# Walking a two-helix minibinder across a helical target

The target is a cytoplasmic protein from the Bacillus cereus group, and the sequence shown may be only one domain of it.

Target sequence: MTETIKWIPIEITYKGEQEVEEFKKTIELFNAKKKERASLVEKFKGIQMFMVKKMFDYNGLRDAKSNMALDVYINDYTKNCDVKDIWIMQESMKDLMNTKIDMKRLETEIDALQDKIIKHGWMRYL

The site is mostly helical. One stretch, around Phe44, Gln48, Met93, Leu96 and Met97, is greasy and ends at the positive charge of Lys100. A second, around Met55, Ile74, Tyr77, Ile86 and Met89, is also greasy, with Gln90 offering polar groups at its edge. Between them lies a more mixed area with Tyr58, Leu61, Arg62 and Leu70.

The binder is a 65-residue minibinder. Its helix 1 covers the first stretch, its helix 2 covers the second, and a loop joins them near Tyr58.

Starting binder: MSDKEKKAMEFIEKKYGHEIDDLVDLIIEEFRKDNDIDDDDEDKLKENARKALIRMMARFYLRNN

Every structure and every outcome below is computed; none has been measured. Each round applies one or more edits to the parent, the best design so far.

## Round 1: Leu23Gln/Arg55Ala

The first parent is the starting design, edited once in each helix. The Leu23Gln/Arg55Ala variant is predicted to associate with the target less readily than the parent, which stays in place.

In the parent, Leu23 packs against the target's Gln48 and Met51. Gln23 keeps Gln48, adding a side-chain hydrogen bond to its backbone, but loses Met51. In helix 2, Ala55 still touches Ile74 but gives up Arg55's salt bridge with Asp71. Losing a greasy contact and a charge pair together may explain the drop, though the two edits can't be separated.

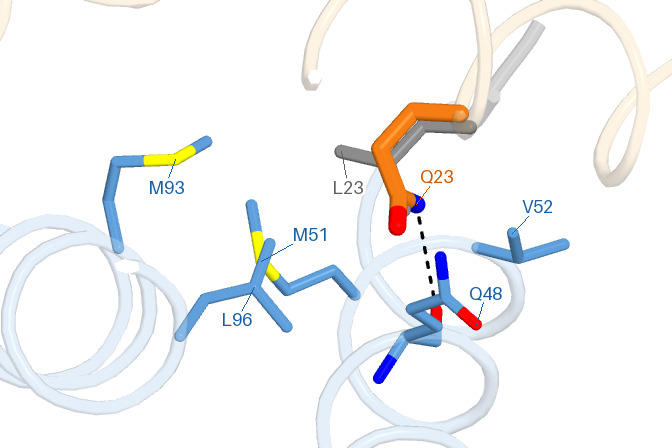
Close-up of Leu23Gln near target residues Gln48, Met51, Val52, Met93 and Leu96, with the old side chain in gray, the new one in orange and the target in blue. In every panel, a dashed line is a polar contact in that particular model; a bond that most other predictions lack is treated as absent in the text.

## Round 2: Glu19Val/Phe31Tyr

Both edits fall in helix 1. With Glu19Val/Phe31Tyr, affinity for the target will probably increase, and this variant becomes the parent.

Glu19 packs on Leu96 and Met97 and forms a salt bridge with Lys100. Val19 loses that charge pair but lies against Phe44, Leu96, Met97 and the Lys100 side chain. Phe31 packs on Asp57, Tyr58 and Leu61, whereas Tyr31 makes only light contacts, and several neighbors let go of Tyr58. The gain may come from Val19's better match to a greasy surface, but Phe31Tyr arrives with it and its share is unknown.

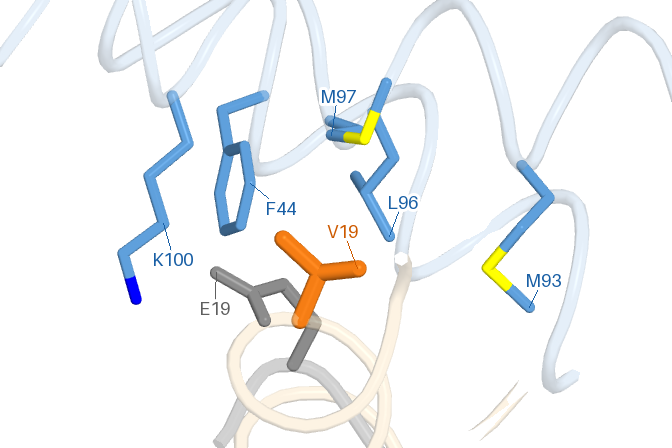
Close-up of Glu19Val near target residues Phe44, Met93, Leu96, Met97 and Lys100.

## Round 3: Asp22Ile

This single edit is in helix 1, at the Lys100 end of the site. Asp22Ile seems to diminish predicted affinity, and by a wide margin, so the parent is unchanged.

Asp22 does three things in the parent: it packs on Phe44, forms a salt bridge with Lys100, and makes a hydrogen bond to Gln48 through its own backbone. The model doesn't place Ile22 with confidence, so its contacts can't be read. One clear loss is chemical: isoleucine has no charge to pair with Lys100.

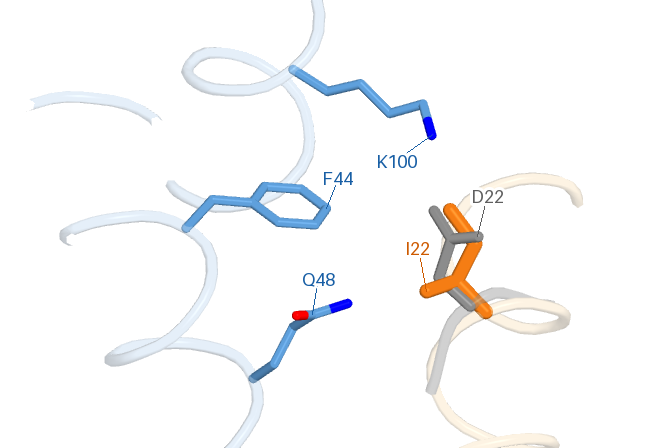
Close-up of Asp22Ile near target residues Phe44, Gln48 and Lys100.

## Round 4: Asn35Val

Residue 35 sits in the loop between the helices. The Asn35Val variant is predicted to associate about as readily as the parent, which is kept.

Asn35 only grazes Arg62, and Val35 has no lasting contact with the target. Elsewhere, Tyr31 gains a side-chain hydrogen bond to the backbone of Met68, while Arg55 loses its salt bridge with Asp71. A residue that contributes little can probably be swapped at little cost.

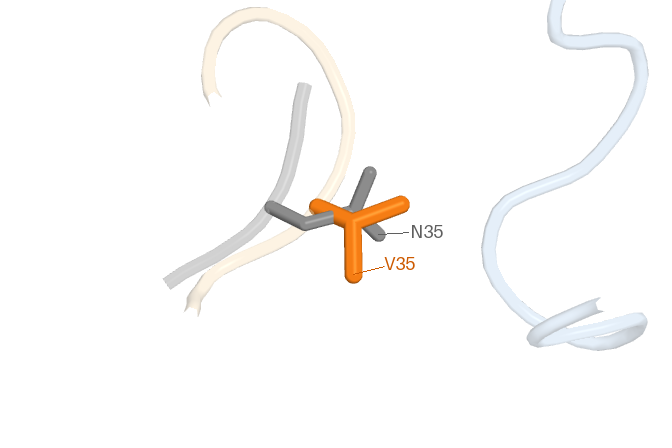
Close-up of Asn35Val, with the old binder laid onto the new pose; no target residue lies close enough to be drawn.

## Round 5: Lys15Trp/Ala52Trp

Each helix receives a tryptophan. In the event of Lys15Trp/Ala52Trp, affinity will probably decrease, and strongly, so the parent stays.

Lys15 packs on Met97, but Trp15 only brushes it. Ala52 packs on Ile74, and Trp52 adds Leu70. Despite that extra contact, Asp22 loses both Phe44 and its backbone hydrogen bond to Gln48. Two such bulky side chains may disturb the fit elsewhere, though which of them matters more is unclear.

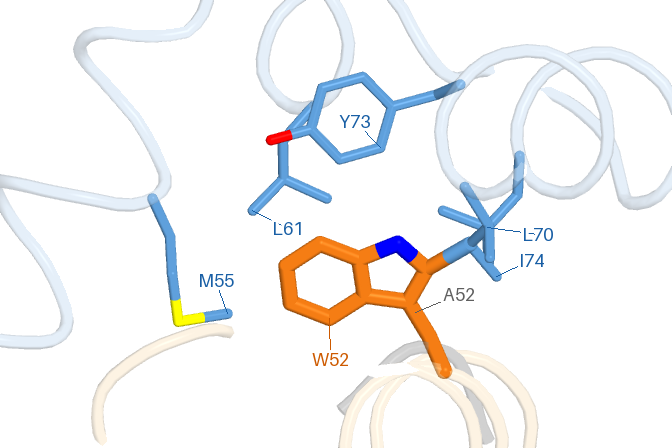
Close-up of Ala52Trp near target residues Met55, Leu61, Leu70, Tyr73 and Ile74.

## Round 6: Leu23Asn/Tyr31Phe

Both edits are in helix 1, and the second restores the starting residue at position 31. Leu23Asn/Tyr31Phe seems to diminish predicted affinity greatly; the parent holds.

Leu23 now packs on Gln48, Met51, Met93 and Leu96. Asn23 keeps only a hydrogen bond to Gln48. Phe31 recovers its packing on Asp57, Tyr58 and Leu61, and nearby residues return to Tyr58. Those regained contacts evidently don't make up the difference. The likeliest cost is a short polar side chain among greasy residues, although the edits came as a pair.

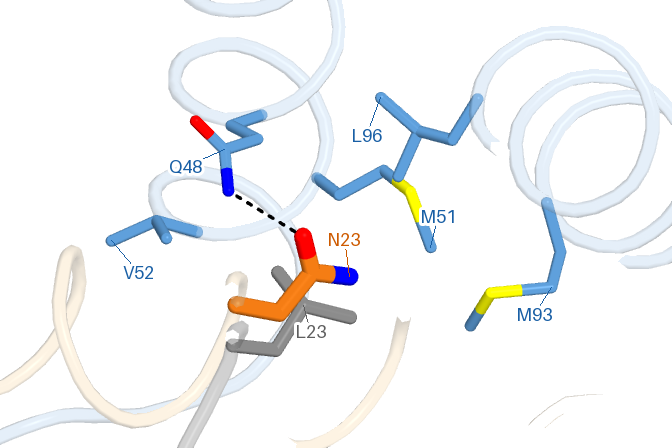
Close-up of Leu23Asn near target residues Gln48, Met51, Val52, Met93 and Leu96.

## Round 7: Leu23Lys

Position 23 is edited again, this time alone. The Leu23Lys variant is predicted to associate far less readily than the parent, which remains.

Leu23's four partners are the same as in the last round: Gln48, Met51, Met93 and Leu96. The model gives no trustworthy placement for Lys23, so there are no new contacts to compare. A positive charge is probably a poor exchange for a greasy side chain beside two methionines and a leucine.

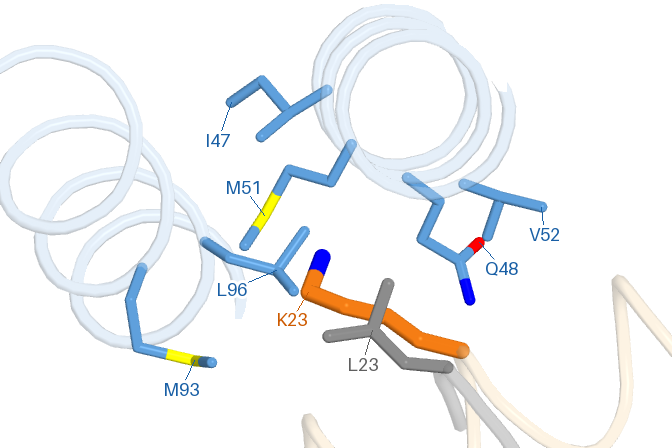
Close-up of Leu23Lys, laid onto the earlier design's pose, near target residues Ile47, Gln48, Met51, Val52, Met93 and Leu96.

## Round 8: Glu30Asp/Ala52Glu/Arg59Lys/Asn64Asp

One edit is in helix 1 and three are in helix 2. With Glu30Asp/Ala52Glu/Arg59Lys/Asn64Asp, affinity will probably fall sharply, and the parent is retained.

In the parent, Glu30 packs on Met49, Val52 and Phe56, and Ala52 packs on Ile74. Arg59 packs on Ile74, Asn75 and Thr78 and hydrogen-bonds to Asn75, while Asn64 hydrogen-bonds to Gln90. None of the replacements is placed reliably. Putting a charged glutamate against Ile74 is one plausible problem, but four edits together leave the cause open.

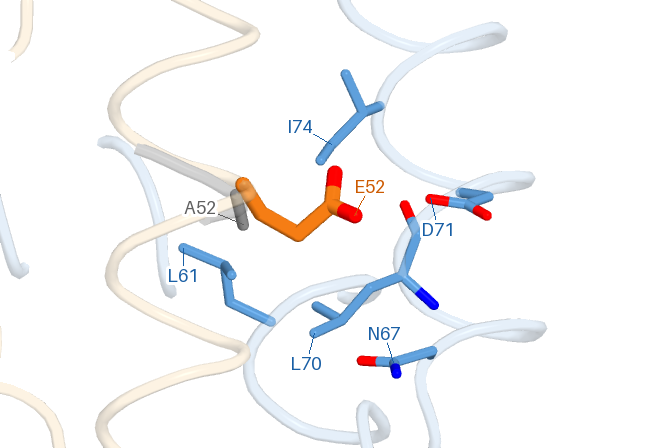
Close-up of Ala52Glu, laid onto the earlier design's pose, near target residues Leu61, Asn67, Leu70, Asp71 and Ile74.

## Round 9: Val19Phe

Position 19 is edited alone. Val19Phe seems to diminish predicted affinity, so Val19 stays in the parent.

Phe19 keeps all of Val19's partners, Phe44, Leu96, Met97 and Lys100, and adds Met93. The binder as a whole, however, settles differently. Ile20 loses Met93, and Asp22 loses Phe44 and its backbone hydrogen bond to Gln48. The larger ring may win its own contacts at its neighbors' expense.

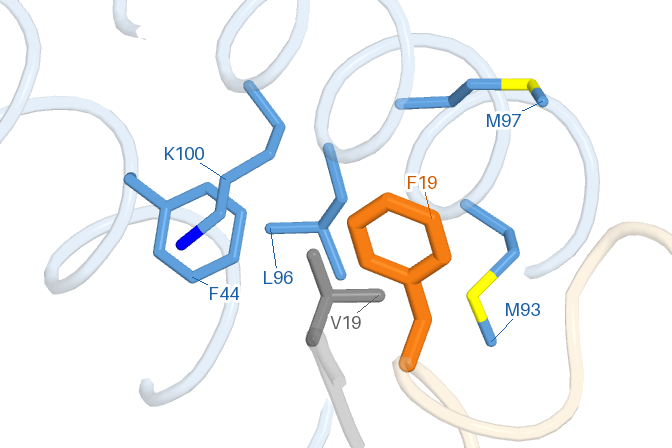
Close-up of Val19Phe near target residues Phe44, Met93, Leu96, Met97 and Lys100.

## Round 10: Ile20Ala

The next residue along helix 1 is trimmed. The Ile20Ala variant is predicted to associate much less readily than the parent, which is unchanged.

Ile20 packs on Met93. Ala20 has no steady partner on the target, and although the binder's Leu53 now reaches Met93, that doesn't restore the prediction. Alanine is probably too small to fill the space isoleucine occupied.

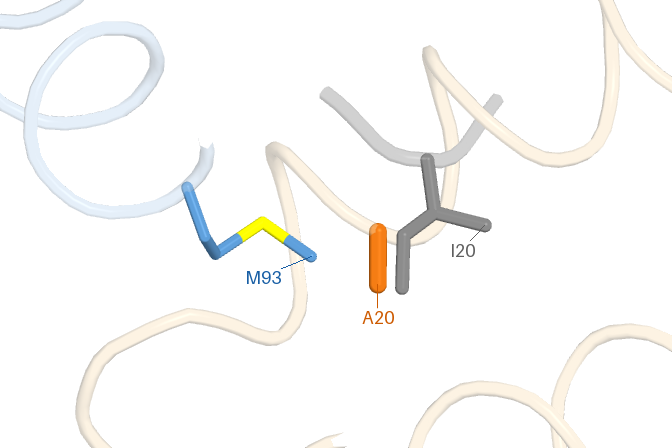
Close-up of Ile20Ala near target residue Met93.

## Round 11: Asp34Tyr

Residue 34 lies at the end of helix 1, close to Arg62. In the event of Asp34Tyr, affinity for the target will probably increase, and the variant becomes the parent.

Asp34 barely reaches Arg62 despite its opposite charge, while Tyr34 packs on it. Ile27, Tyr31 and Leu45 all gain Leu70. There are losses too: Val19 leaves Met97, Leu23 leaves Met93, and Asp22's backbone hydrogen bond to Gln48 disappears. A broad aromatic side chain likely covers this spot better than a short acid.

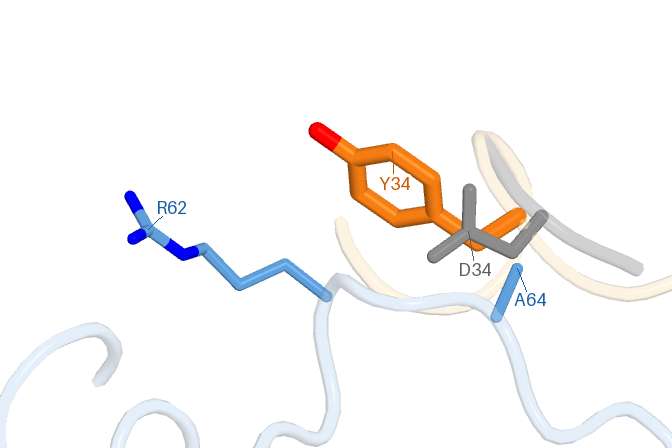
Close-up of Asp34Tyr, with the old binder laid onto the new pose, near target residues Arg62 and Ala64.

## Round 12: Leu23Gln/Glu30Arg/Met56His/Tyr61Phe

Two edits fall in each helix. Leu23Gln/Glu30Arg/Met56His/Tyr61Phe seems to diminish predicted affinity by a large amount, and the parent stands.

Leu23 packs on Gln48 and Met51, Glu30 on Met49 and Val52, and Met56 on Met55, Tyr77, Thr78 and Met89. Tyr61 has only a glancing contact with Gln90. The model isn't confident about where any of the new side chains go. Replacing greasy Leu23 and Met56 with more polar residues is a reasonable suspicion, not an isolated cause.

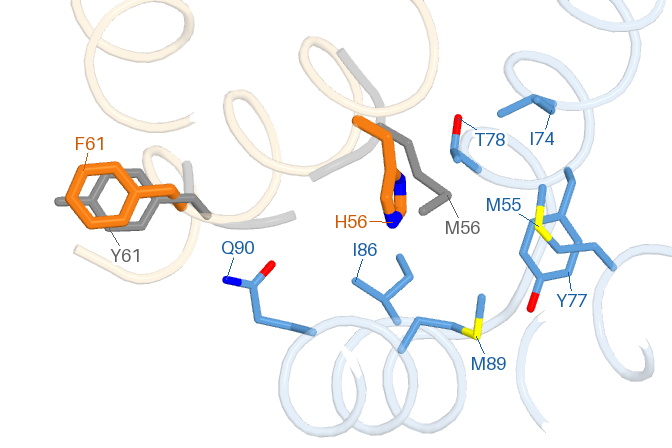
Close-up of Met56His and Tyr61Phe near target residues Met55, Ile74, Tyr77, Thr78, Ile86, Met89 and Gln90.

## Round 13: Phe60Tyr

Residue 60 is in helix 2, at the second greasy stretch. The Phe60Tyr variant is predicted to associate less readily than the parent, which keeps Phe60.

Phe60 packs on Thr78, Cys81, Ile86, Met89 and Gln90. Tyr60 keeps only Gln90 from that set and picks up Trp87. In helix 1, Leu26 also loses Met49 and Val52. The added hydroxyl probably sits poorly in such a greasy setting.

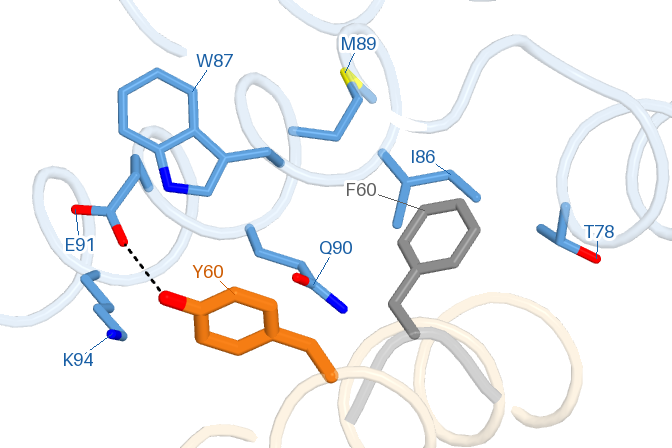
Close-up of Phe60Tyr near target residues Thr78, Ile86, Trp87, Met89, Gln90, Glu91 and Lys94.

## Round 14: His18Ser

Residue 18 is in helix 1, near Lys100. With His18Ser, affinity for the target will probably increase, and this variant becomes the parent.

Both His18 and Ser18 touch Lys100 only lightly. Val19 regains Met97, but Lys15 loses it, and Leu26 loses Met49 and Val52. These contacts don't explain the predicted improvement.

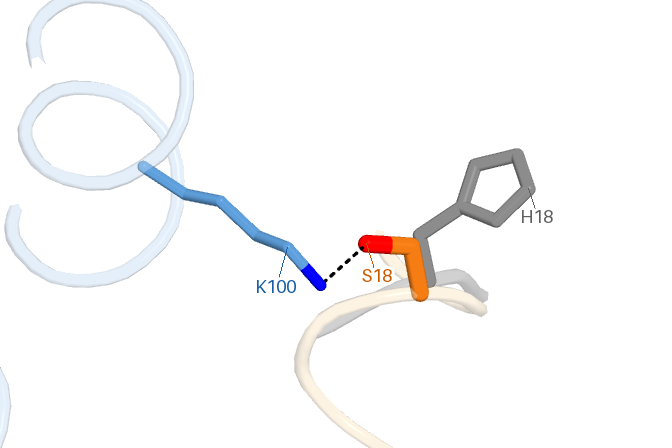
Close-up of His18Ser near target residue Lys100.

## Round 15: Tyr16His/Asp22Glu/Met57Asn/Phe60Met

Two edits are in helix 1 and two in helix 2. Tyr16His/Asp22Glu/Met57Asn/Phe60Met seems to diminish predicted affinity heavily, leaving the parent in place.

His16 keeps Tyr16's packing on Met93, Lys94 and Met97. Glu22 likewise keeps Phe44 and the Lys100 salt bridge. The visible losses are in helix 2: Asn57 keeps Met93 but drops Gln90, and Met60 keeps Ile86 and Gln90 but drops Thr78, Cys81 and Met89. Reduced greasy coverage there may be part of the cause, with the four edits unresolved.

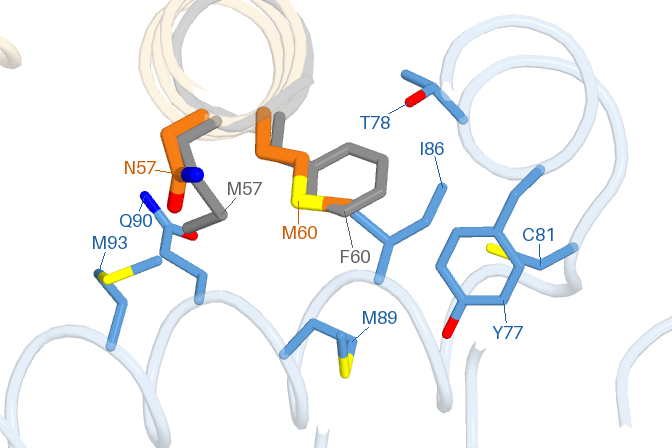
Close-up of Phe60Met and Met57Asn near target residues Tyr77, Thr78, Cys81, Ile86, Met89, Gln90 and Met93.

## Round 16: Val19His/Arg55Gln

One edit falls in each helix. The Val19His/Arg55Gln variant is predicted to associate far less readily than the parent, which is kept.

Val19 packs on Phe44, Leu96, Met97 and Lys100, and His19 keeps only Phe44 and Lys100. Asp22 also loses its salt bridge with Lys100. Arg55 and Gln55 both merely graze Asn75. A more polar ring is probably a weaker match for Leu96 and Met97, though the second edit can't be ruled out.

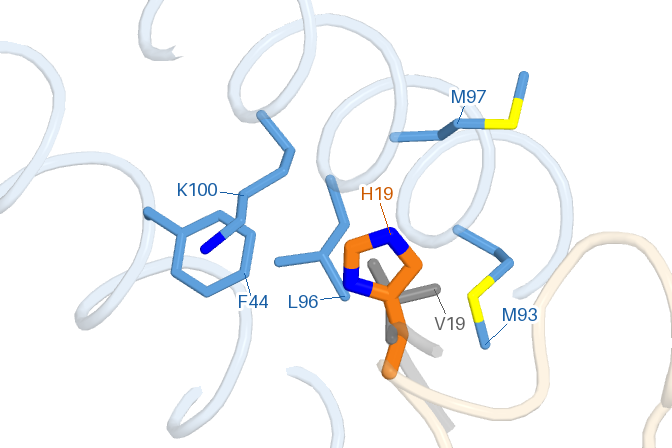
Close-up of Val19His near target residues Phe44, Met93, Leu96, Met97 and Lys100.

## Round 17: Ile27Met/Asn35His/Leu45Phe/Asn64Thr

The edits span helix 1, the loop and helix 2. In the event of Ile27Met/Asn35His/Leu45Phe/Asn64Thr, affinity for the target will probably increase, and the variant becomes the parent.

Met27 keeps Ile27's Met55, Phe56 and Leu70 and adds Val52 and Ile74. His35 replaces Asn35's faint contacts with side-chain hydrogen bonds to the backbones of Leu61 and Ser66. Phe45 keeps Leu70 and adds Ala69, and Thr64 keeps the hydrogen bond to Gln90 while also packing on it. Every edited position gains something, so the benefit may be shared, but no single edit can claim it.

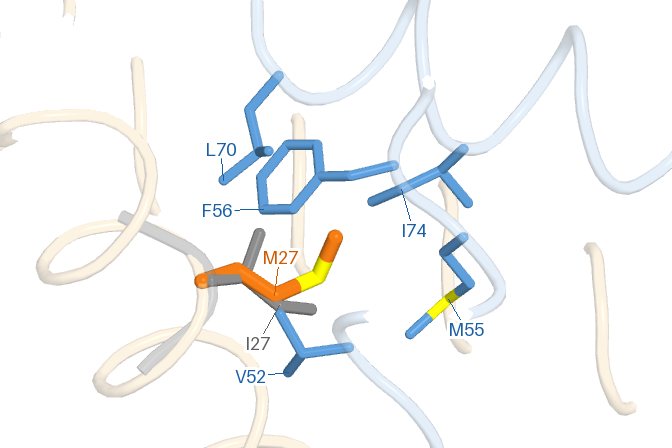
Close-up of Ile27Met near target residues Val52, Met55, Phe56, Leu70 and Ile74.

## Round 18: Tyr34Arg

Position 34 is edited again, now alone. Tyr34Arg seems to diminish predicted affinity, so the parent keeps its tyrosine.

Tyr34 packs on Tyr58, Leu61 and Arg62, whereas Arg34 only skims Arg62. Nearby, Glu30 loses Phe56 and a hydrogen bond to Tyr58, and His35 loses its bond to the backbone of Leu61. Two positive charges facing each other are a likely source of trouble.

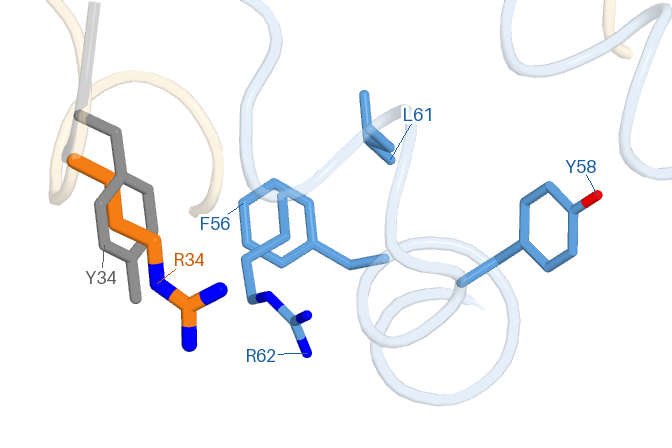
Close-up of Tyr34Arg near target residues Phe56, Tyr58, Leu61 and Arg62.

## Round 19: Val19Glu/Asn48Tyr/Met57Tyr/Arg63Trp

One edit is in helix 1 and three are in helix 2. The Val19Glu/Asn48Tyr/Met57Tyr/Arg63Trp variant is predicted to associate less readily than the parent, which remains the best.

Glu19 keeps Leu96 and Met97 and adds Met93, but loses Phe44 and Lys100. Tyr57 gains Met89, including a side-chain hydrogen bond to its backbone. Tyr48 and Trp63 simply keep the old partners, Asp71 and Ile86. Meanwhile Ile20 loses Met93, and Asp22 loses Phe44 and its backbone hydrogen bond to Gln48. An acid on a greasy patch may outweigh the gains in helix 2, but the edits aren't separated.

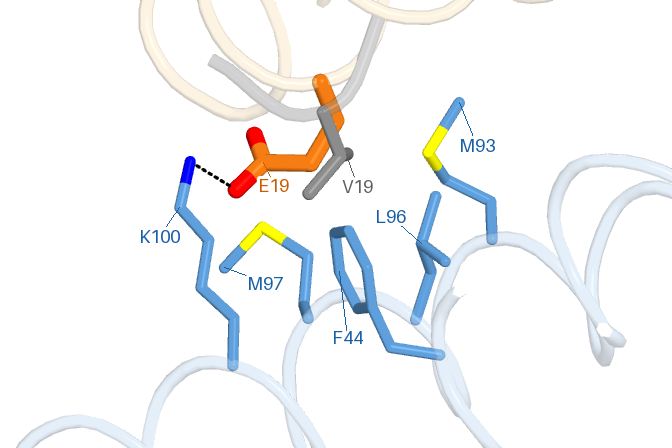
Close-up of Val19Glu near target residues Phe44, Met93, Leu96, Met97 and Lys100.

## The final design

The best design is the one from round 17. It is predicted to bind far better than the starting design and carries His18Ser, Glu19Val, Ile27Met, Phe31Tyr, Asp34Tyr, Asn35His, Leu45Phe and Asn64Thr.

Final binder: MSDKEKKAMEFIEKKYGSVIDDLVDLMIEEYRKYHDIDDDDEDKFKENARKALIRMMARFYLRTN

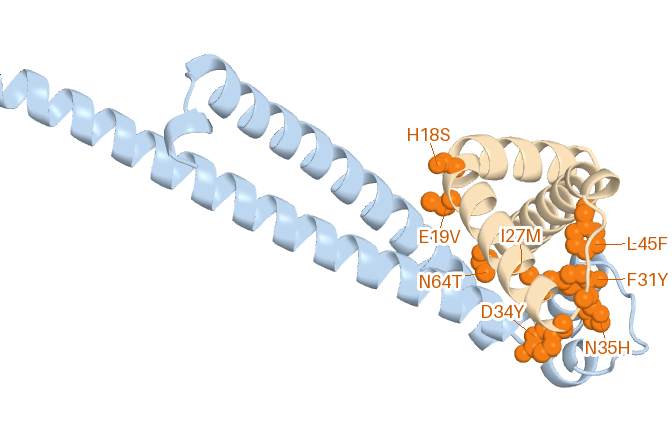
The whole final complex, with the target in pale blue, the binder in pale orange and the side chains that differ from the start as orange spheres.

## What this target wants from a binder

In helix 1, the predictions favor greasy side chains of the right size facing Met51, Met93, Leu96 and Met97. Position 23 wants leucine: lysine alone is predicted to be much worse, and glutamine and asparagine also fare badly, though always alongside other edits. Position 20 needs more bulk than alanine. Position 19 suits valine; phenylalanine alone is predicted to be worse, and the variants with histidine or glutamate there also fall short.

Beside them, Asp22 is worth keeping for its charge pair with Lys100 and its backbone hydrogen bond to Gln48. Glutamate preserves the charge pair, but was tried only in a poor combination.

At the end of helix 1, position 34 favors tyrosine over both aspartate and arginine, which points to broad aromatic cover over Arg62 instead of charge. In the loop, position 35 tolerates valine, while histidine's hydrogen bonds belong to a successful group of edits.

In helix 2, phenylalanine at position 60 fits the greasy stretch around Ile86 and Met89 better than tyrosine. Met27, Phe45 and Thr64 look promising, but their individual value is untested.

Things to avoid are charge or extra polarity against the greasy stretches, and added bulk that costs neighboring residues their contacts. A new contact is not enough by itself: several variants gain one and are still predicted to bind less well.